# Fitting a nanobody to the helices of a DtxR-type protein

A tyrosine sits in the middle of this binding site, offering a ring to pack against and a hydroxyl for hydrogen bonds. Around it lie helices that mix nonpolar patches with acidic side chains. The target is an HTH DtxR-type domain-containing protein from the Terrabacteria group, and the binder is a nanobody.

Target sequence: MEMEKKLTESIEDYIETIYLDFSQDNRGVRITDLAQAMGVSKASANDAVKKLKSLGYVEHERYGQIYLTDSGEAMGIKIYEKHCIITKFLNQVLDVSPKVAENDACCIEHIISDETFEKMKAYLKDNE

Starting nanobody: EVQLVESGGGLVKPGGSLRLSCAASGFTIFTYIMAWFRQAPGKEREFVSAIGLRDNRRYARSVKGRFTISRDNAKNSLYLQMNSLRAEDTAVYYCAAGDDTTIDLRPEAYEYWGQGTLVTVSS

Predicted complex (target, then binder):
């Protein structure tokens, strides 16, 4: 029953989604498209965008599209890299199955310390 | 031994469709960037599409909207659905895998390559 969807994703999930799904072509994102991608209501997406703007991670351009700021893009890159490195470590080093590794990485990426992350990253580089 | 084996190429008329497959063995595609490249006669190998670890996708501008990349981790396979084919799509299509976190458009970023499958779009 609770495996469907979270009603609200963390701010980091919004940044990552904007980074991965929309900023590849230097195109902005509309609130409706973001809401659809996140599986949330338009109101929830709008509230998240307001928070992201107050934190300096997004900005508006003409005609209402939303773009990542330089700091927002840097955060998006960091979150995505964490996901990828954690997934690789769980699967390639610990032999965790793909589904479990993906699910665990999605959670761990938001809480892992920079020190732990950098050591995981270094381990992959040295042992591959 | 690592292998990538493409299939599904062939002769098709303009406006037609083809679905390419790439079966991977000797490694698990789950943690790899998987990509399609193509090379027309006398041309450099060019990026077509890639899919990352979050199923994030990139497409060359010339194919966006017509081609769809996908993968099936359970079958350890990568796919390219090609619709609305044009004569300029004629090329040998290659499957590639890279052990990196970010999709790269350059062939040099990819470590494993298939032998290619020929797609010919001609009346």
């Amino acid at each position: 029953m609770e495996m469907e969807k979270k009603l609200t994703e963390s701010i980091e999930d919004y940044i990552e989604t904007i980074y991965l799904d929309f900023s590849q072509d230097n195109r902005g994102v509309r609130i409706t498209d973001l809401a659809q991608a996140m599986g949330v209501s338009k109101a929830s997406a709008n509230d998240a965008v307001k928070k992201l703007k107050s934190l300096g991670y997004v900005e508006h351009e003409r005609y209402g599209q939303i773009y990542l700021t330089d700091s927002g893009e840097a955060m998006g890159i960091k979150i995505y890299e964490k996901h990828c490195i954690i997934t690789k470590f769980l699967n390639q080093v610990l032999d965790v199955s793909p589904k479990v590794a993906e699910n665990d990485a999605c959670c761990i990426e938001h809480i892992i310390s920079d020190e732990t992350f950098e050591k995981m990253k270094a381990y992959l580089k040295d042992n591959e | 031994e690592v292998q990538l084996v493409e299939s599904g190429g062939g002769l098709v008329k303009p406006g037609g469709s083809l679905r390419l497959s790439c079966a991977a063995s000797g490694f698990t595609i789950f943690t790899y960037i998987m990509a399609w490249f193509r090379q027309a006669p006398g041309k450099e190998r060019e990026f077509v599409s890639a899919i990352g670890l979050r199923d994030n996708r990139r497409y060359a501008r010339s194919v966006k909207g017509r081609f769809t990349i996908s993968r099936d981790n359970a079958k350890n396979s990568l796919y390219l659905q090609m619709n609305s084919l044009r004569a300029e799509d004629t090329a040998v299509y290659y499957c590639a895998a890279g052990d990196d976190t970010t999709i790269d458009l350059r062939p040099e970023a990819y470590e494993y390559w298939g032998q290619g499958t020929l797609v010919t779009v001609s009346s």

Nothing was measured in a lab: the structures were predicted, and each effect was judged by how the model rated the interface. Residues are numbered sequentially along each chain, not by an antibody scheme, and all mutations are in the binder.

In the starting design, which served as the first lead, CDR1's Phe30 lay against target Thr87, Asn91 and Pro98. In CDR2, Leu53 touched target Cys84, while Arg54 formed salt bridges with target Glu16, Glu102 and Glu109. Binder Asn56 and Thr101 hydrogen-bonded to the central tyrosine, Tyr80.

## The surface around target Leu20 and Tyr80

The first variant, I33L/N56Y/D100I, was predicted to boost binding and became the current lead. Binder Tyr56 kept the asparagine's contact with target Leu20 but gave up Tyr80, and Leu33 had no lasting contact. Ile100 packed against target Cys84, where the aspartate had only grazed Lys88. Binder Leu53 also settled against target His83 and Thr87, adding a backbone hydrogen bond to Tyr80. Better nonpolar packing may explain the gain, though no single mutation can be credited.

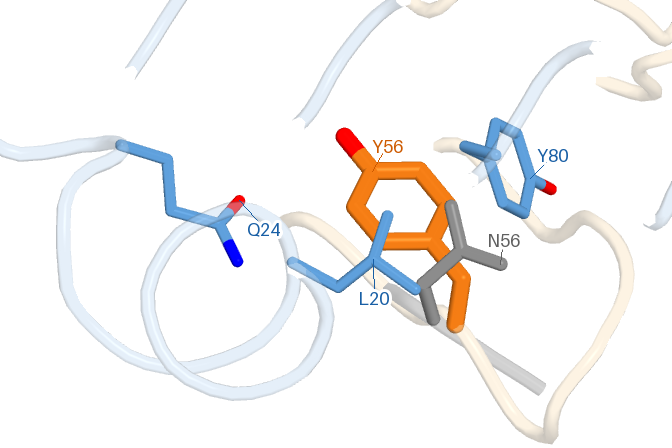
N56Y beside target Leu20, Gln24 and Tyr80, with the old side chain in gray, the new one in orange and target residues in blue. Only one of the repeated predictions is pictured each time, with dashes for its possible hydrogen bonds; some don't hold up in repeat predictions, and the text doesn't count them.

F30L/L53I/R58Q scored far below the current lead. Binder Leu30 no longer reached target Asn91, Ile53 lost target Tyr80 and Glu102, and Gln58 lacked the arginine's hydrogen bonds to target Gln24 and salt bridge to Asp25. A smaller side chain at 30 and earlier branching at 53 plausibly fitted the helices less well.

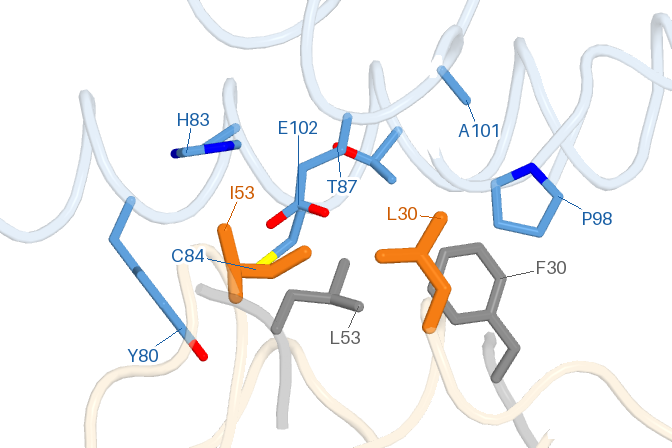
L53I and F30L against target Tyr80, His83, Cys84, Thr87, Pro98 and Glu102.

With Y56N/I100V/D104R/Y110F, the modelled interface deteriorated. The restored binder Asn56 hydrogen-bonded to target Gln24 and Tyr80, Val100 still touched target Cys84, and positions 104 and 110 stayed out of contact. However, binder Thr101 slipped off target Cys84 and Ile103 off Tyr19. The new hydrogen bonds apparently did not make up for the losses.

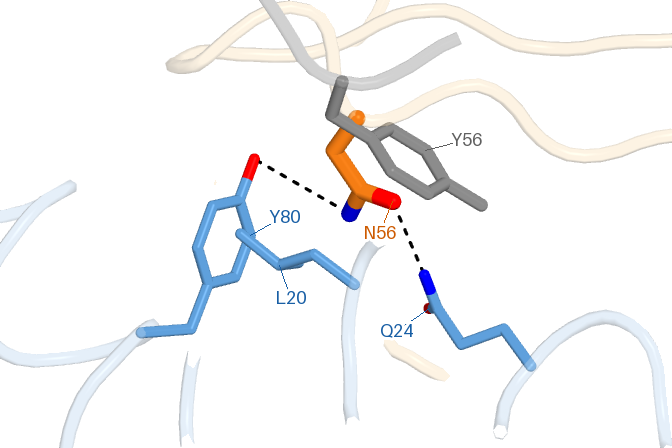
Y56N among target Leu20, Gln24 and Tyr80.

## CDR2 and the acidic patch

F30I/R54D/Y56H/R58Q was much less likely to bind, by the model. No reliable placement emerged, so its contacts cannot be read. In the current lead, binder Arg54 paired with target Glu16, and an aspartate there would be expected to repel the surrounding glutamates.

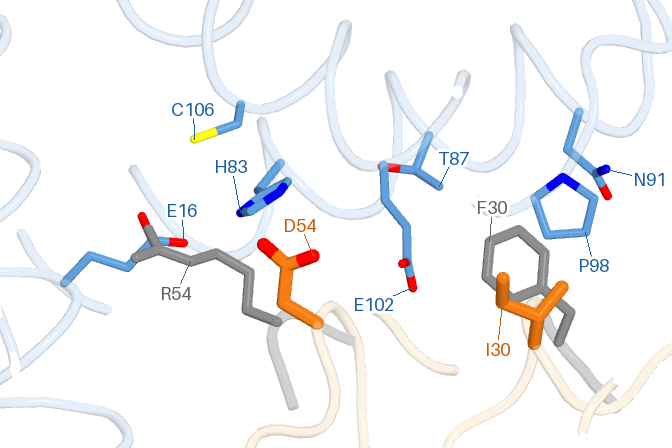
R54D and F30I with target Glu16, His83, Thr87, Asn91, Pro98 and Glu102.

L53V/R54G/Y56R/R57L was predicted to weaken binding. Binder Gly54 had no side chain to offer target Glu16, and the shorter Val53 held only target His83 and Cys84. Leu57 made no lasting contact. Arg56 found a salt bridge to target Asp21 and a hydrogen bond to Thr17, which may have repaid part of the loss.

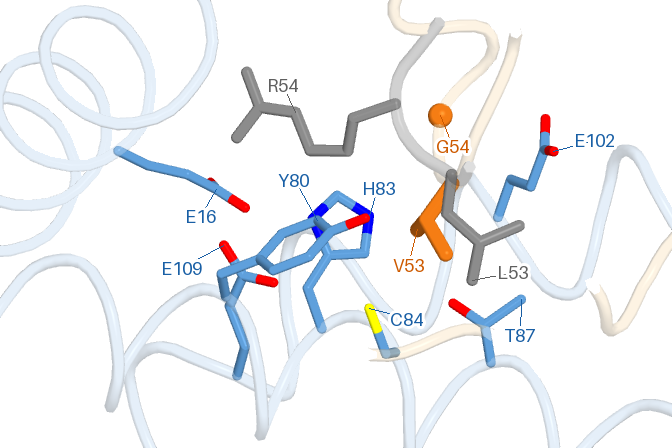
L53V and R54G near target Glu16, His83, Cys84 and Glu102.

R54N/Y56F/R58N/I100Y also scored below the current lead. Binder Asn54 hydrogen-bonded to target His83, Phe56 stayed on target Leu20, and Tyr100 extended to target Lys88. The salt bridges to target Glu16 and Asp25 disappeared, suggesting that short, neutral amides were poor substitutes for arginine on this acidic surface.

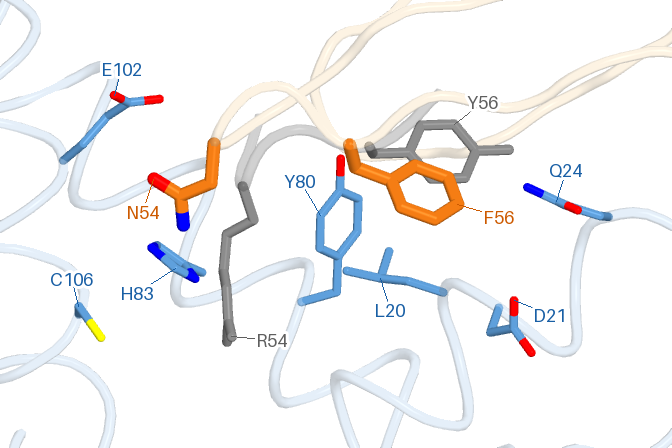
R54N and Y56F beside target Leu20, Tyr80, His83 and Glu102.

## The flanks at target Pro98 and Gln24

For F30L/R57S/R58N/I103L, the modelled interface deteriorated sharply. Binder Leu30 kept the phenylalanine's partners, Leu103 added target Leu20, and position 57 remained marginal. Asn58 lost the bridge to target Asp25. The unchanged binder Leu53 also lost its backbone hydrogen bond to target Tyr80 and its contact with Glu102, so conservative swaps may have shifted the fit at the centre.

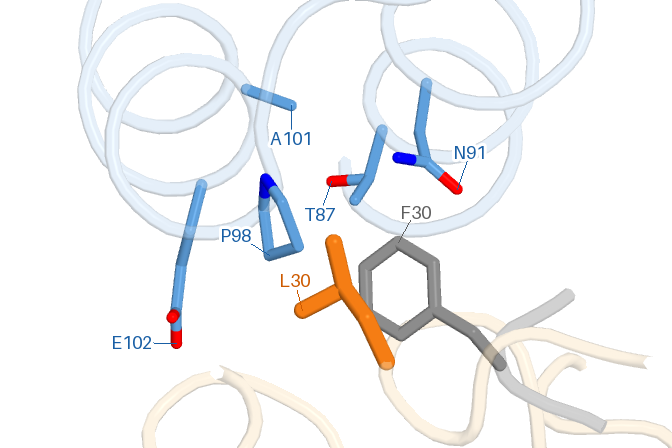
F30L against target Thr87, Asn91, Pro98, Ala101 and Glu102.

Y56F/R58Q/Y59F scored about level with the current lead and was not carried forward. Binder Phe56 covered target Leu20 and Gln24, while Phe59 was out of contact. Gln58 lost the bridge to target Asp25 but kept a hydrogen bond to the Gln24 backbone. Neither that bridge nor the hydroxyl of binder Tyr56 appeared essential here.

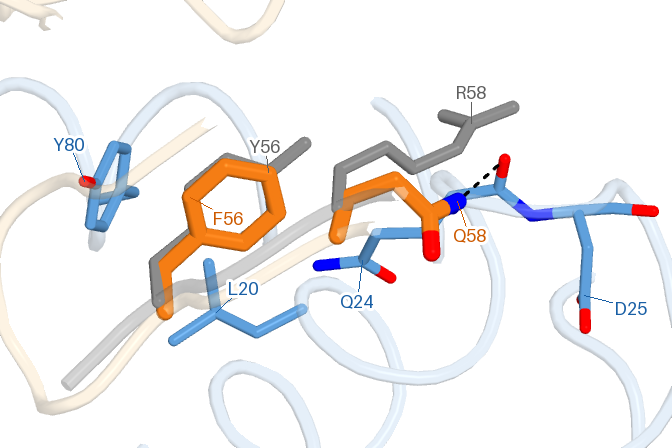
R58Q and Y56F with target Leu20, Gln24, Asp25 and Tyr80.

F30Y/R54N/Y56H/I103T was predicted to diminish binding greatly. The model could not settle on a docked arrangement. Removing the charge at binder position 54 while making the nonpolar residues at 30 and 103 more polar may have disturbed too many anchors at once.

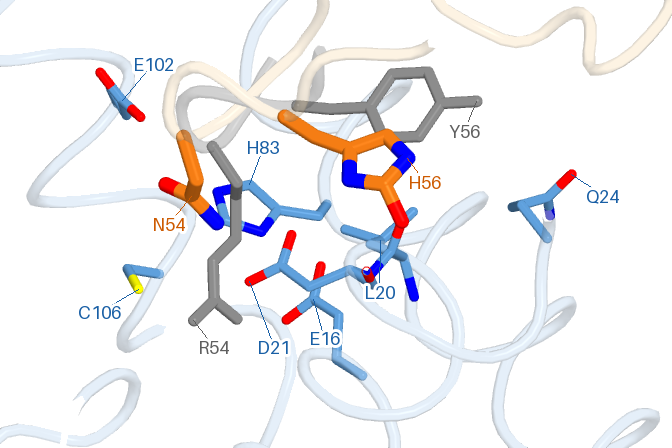
R54N and Y56H near target Glu16, Leu20, Gln24, His83 and Glu102.

## CDR3 and the stretch from target Tyr19 to Asp25

R58T/I100Y/I103W was less likely to bind, by the model. Binder Trp103 added hydrogen bonds to target Ser23 and the Leu20 backbone, and Tyr100 added others to target Tyr80 and Cys84. Against that, Thr58 lost target Asp25, and binder Leu53 lost its hydrogen bond to Tyr80. The bulky rings may have gained their contacts at the expense of CDR2.

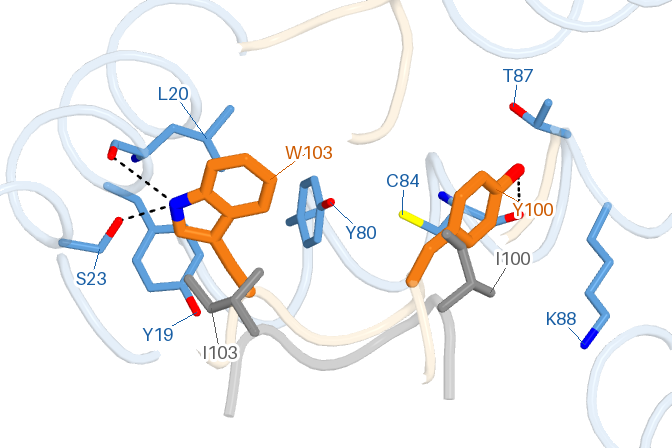
I103W and I100Y among target Tyr19, Leu20, Ser23, Tyr80 and Cys84.

R54L/R58S/I103F scored far below the current lead. Binder Leu54 still lay against target His83 and kept the backbone hydrogen bond to Glu102, but could not pair with Glu16. Ser58 lost target Asp25, and Phe103 traded target Tyr19 for Leu20. A nonpolar side chain among the glutamates was probably part of the cost.

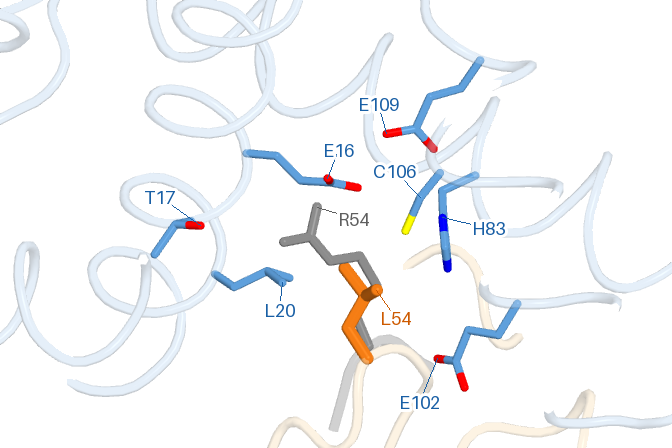
R54L beside target Glu16, His83, Glu102 and Glu109.

Y32N/R57T/R58K/P107V left predicted binding essentially unchanged, and the current lead stayed. Binder Lys58 hydrogen-bonded to the backbone of target Ser23 and Gln24, perhaps compensating for the missing Asp25 bridge. The other mutated positions had little or no contact before or after.

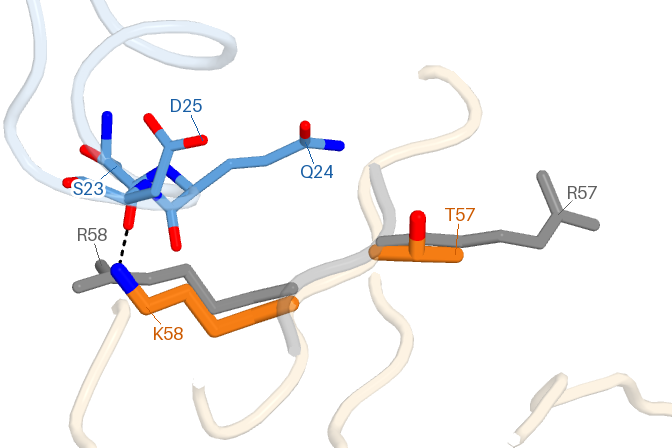
R58K and R57T near target Ser23, Gln24 and Asp25.

F30R/Y56F/T101N/I103V was predicted to weaken binding severely, and gave no dependable complex to inspect. In the current lead, binder Phe30 rested on target Pro98 and its neighbours, and Thr101 on target Glu81, Cys84 and Ile85. A charged arginine and a more polar asparagine may have suited those packing roles poorly.

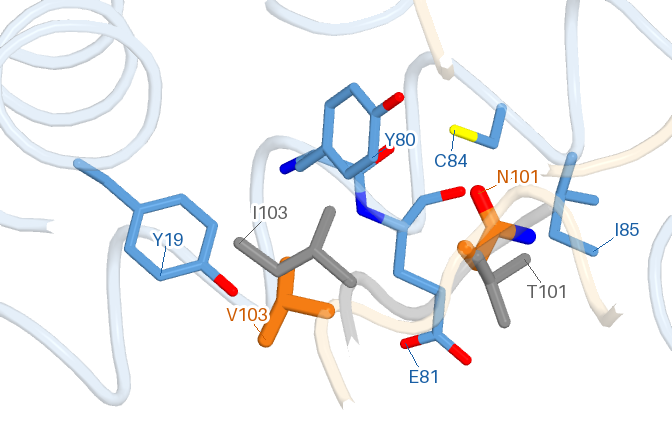
T101N and I103V, laid onto the earlier design's pose, with target Tyr19, Tyr80, Glu81, Cys84 and Ile85.

With Y56F/R58Y/I103Q, the modelled interface deteriorated markedly. Binder Gln103 touched target Leu20 instead of Tyr19, Tyr58 lay on target Gln24 without polar bonds, and Leu53 again lost its hydrogen bond to target Tyr80. Since Phe56 had been tolerated earlier, the mutations at 58 and 103 are the likelier causes.

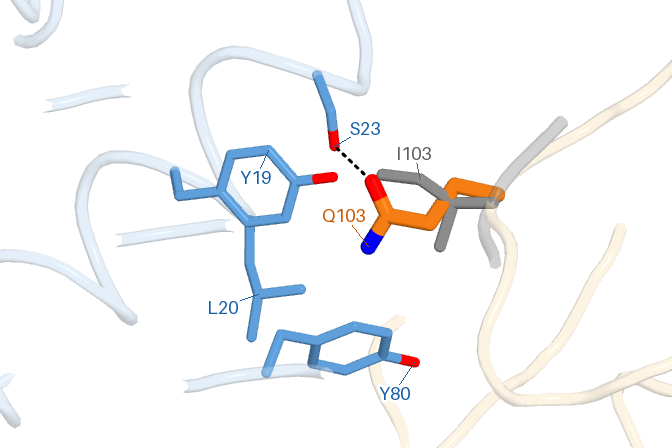
I103Q among target Tyr19, Leu20, Ser23 and Tyr80.

## The loop margins and the helix bearing target Cys84

I29V/R57T/T102S/D104S was predicted to strengthen binding and became the current lead. None of these positions had a firm target contact before or after, although Ser102 now brushed target Tyr80. Binder Lys64 even lost its salt bridge to target Asp25. The contacts do not explain this gain.

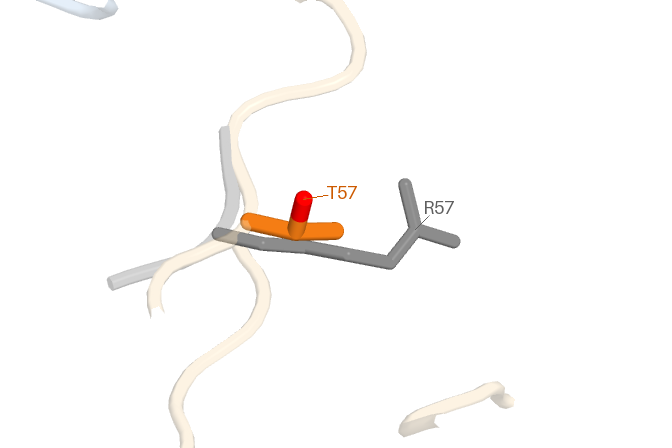
R57T, with no target residue close enough to be drawn.

F30M/L53Y/I100V/I103T scored far below this new lead, and the model could not place it with confidence. All the replaced residues had made nonpolar contacts. Binder Leu53 had fitted among target His83, Cys84, Thr87 and Glu102, where a tyrosine might be too large.

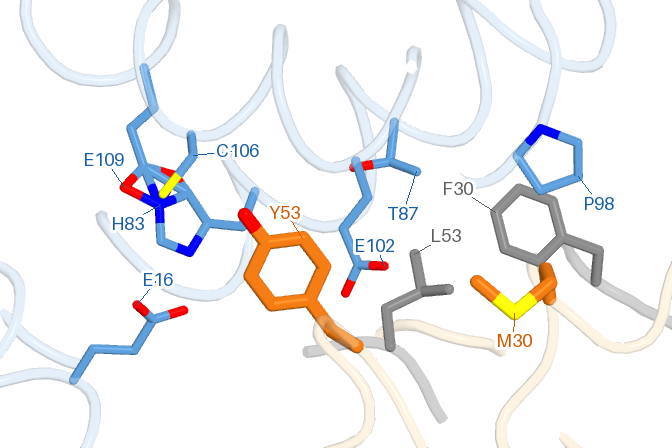
L53Y and F30M with target Glu16, His83, Thr87, Pro98 and Glu102.

Y56N/R58Y/I100V/T101V was much less likely to bind, by the model. Binder positions 56, 100 and 101 kept their partners. Tyr58 exchanged the bridge to target Asp25 for a hydrogen bond to the Leu20 backbone, and binder Arg54 lost contact with target Leu20. These modest changes do not readily account for so large a drop.

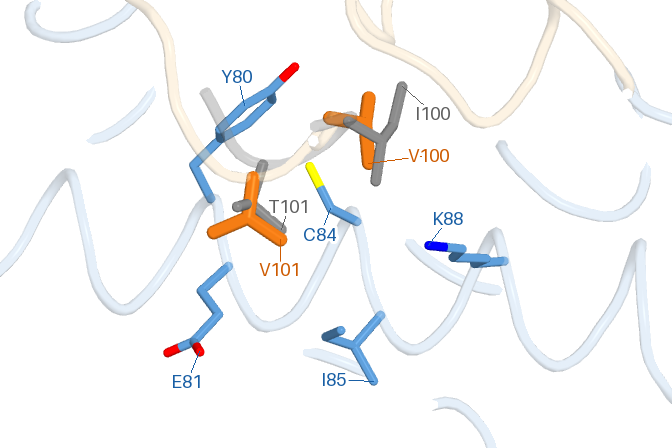
T101V and I100V against target Tyr80, Glu81, Cys84, Ile85 and Lys88.

## The whole interface

The best design combined I33L/N56Y/D100I with I29V/R57T/T102S/D104S. It scored far above the starting nanobody, although the model was only moderately confident in its interface.

Final nanobody: EVQLVESGGGLVKPGGSLRLSCAASGFTVFTYLMAWFRQAPGKEREFVSAIGLRDYTRYARSVKGRFTISRDNAKNSLYLQMNSLRAEDTAVYYCAAGDITSISLRPEAYEYWGQGTLVTVSS

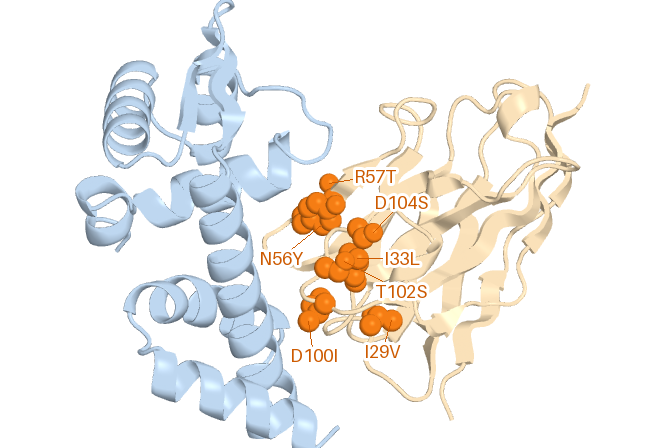
The final complex, with the target in pale blue, the binder in pale orange and side chains that differ from the start as orange spheres.

Because mutations always came in groups, the preferences at each position are inferences. The predictions favor a well-fitted nonpolar surface on the binder: an aromatic Phe30 over target Thr87, Asn91 and Pro98, Leu53 against target His83 and Cys84, Ile100 on target Cys84, and Ile103 against target Tyr19 and Tyr80. Small threonines complete it, Thr31 hydrogen-bonding to target Gln92 and Thr101 resting on target Glu81 and Ile85.

They also favor a long, positive Arg54, which in the final model paired with target Asp13, Glu16 and Glu109. The edge is more forgiving. Binder position 56 suits an aromatic ring over target Leu20, and position 58 a long hydrogen-bond donor near target Gln24 and Asp25, with glutamine and lysine each tolerated in one variant in place of arginine.

The predictions argue against removing or reversing the charge at 54, and against resizing or adding polarity at 30, 53, 100 and 103, even with seemingly conservative swaps. On this target, they favor preserving that packing and charge pairing over collecting extra hydrogen bonds.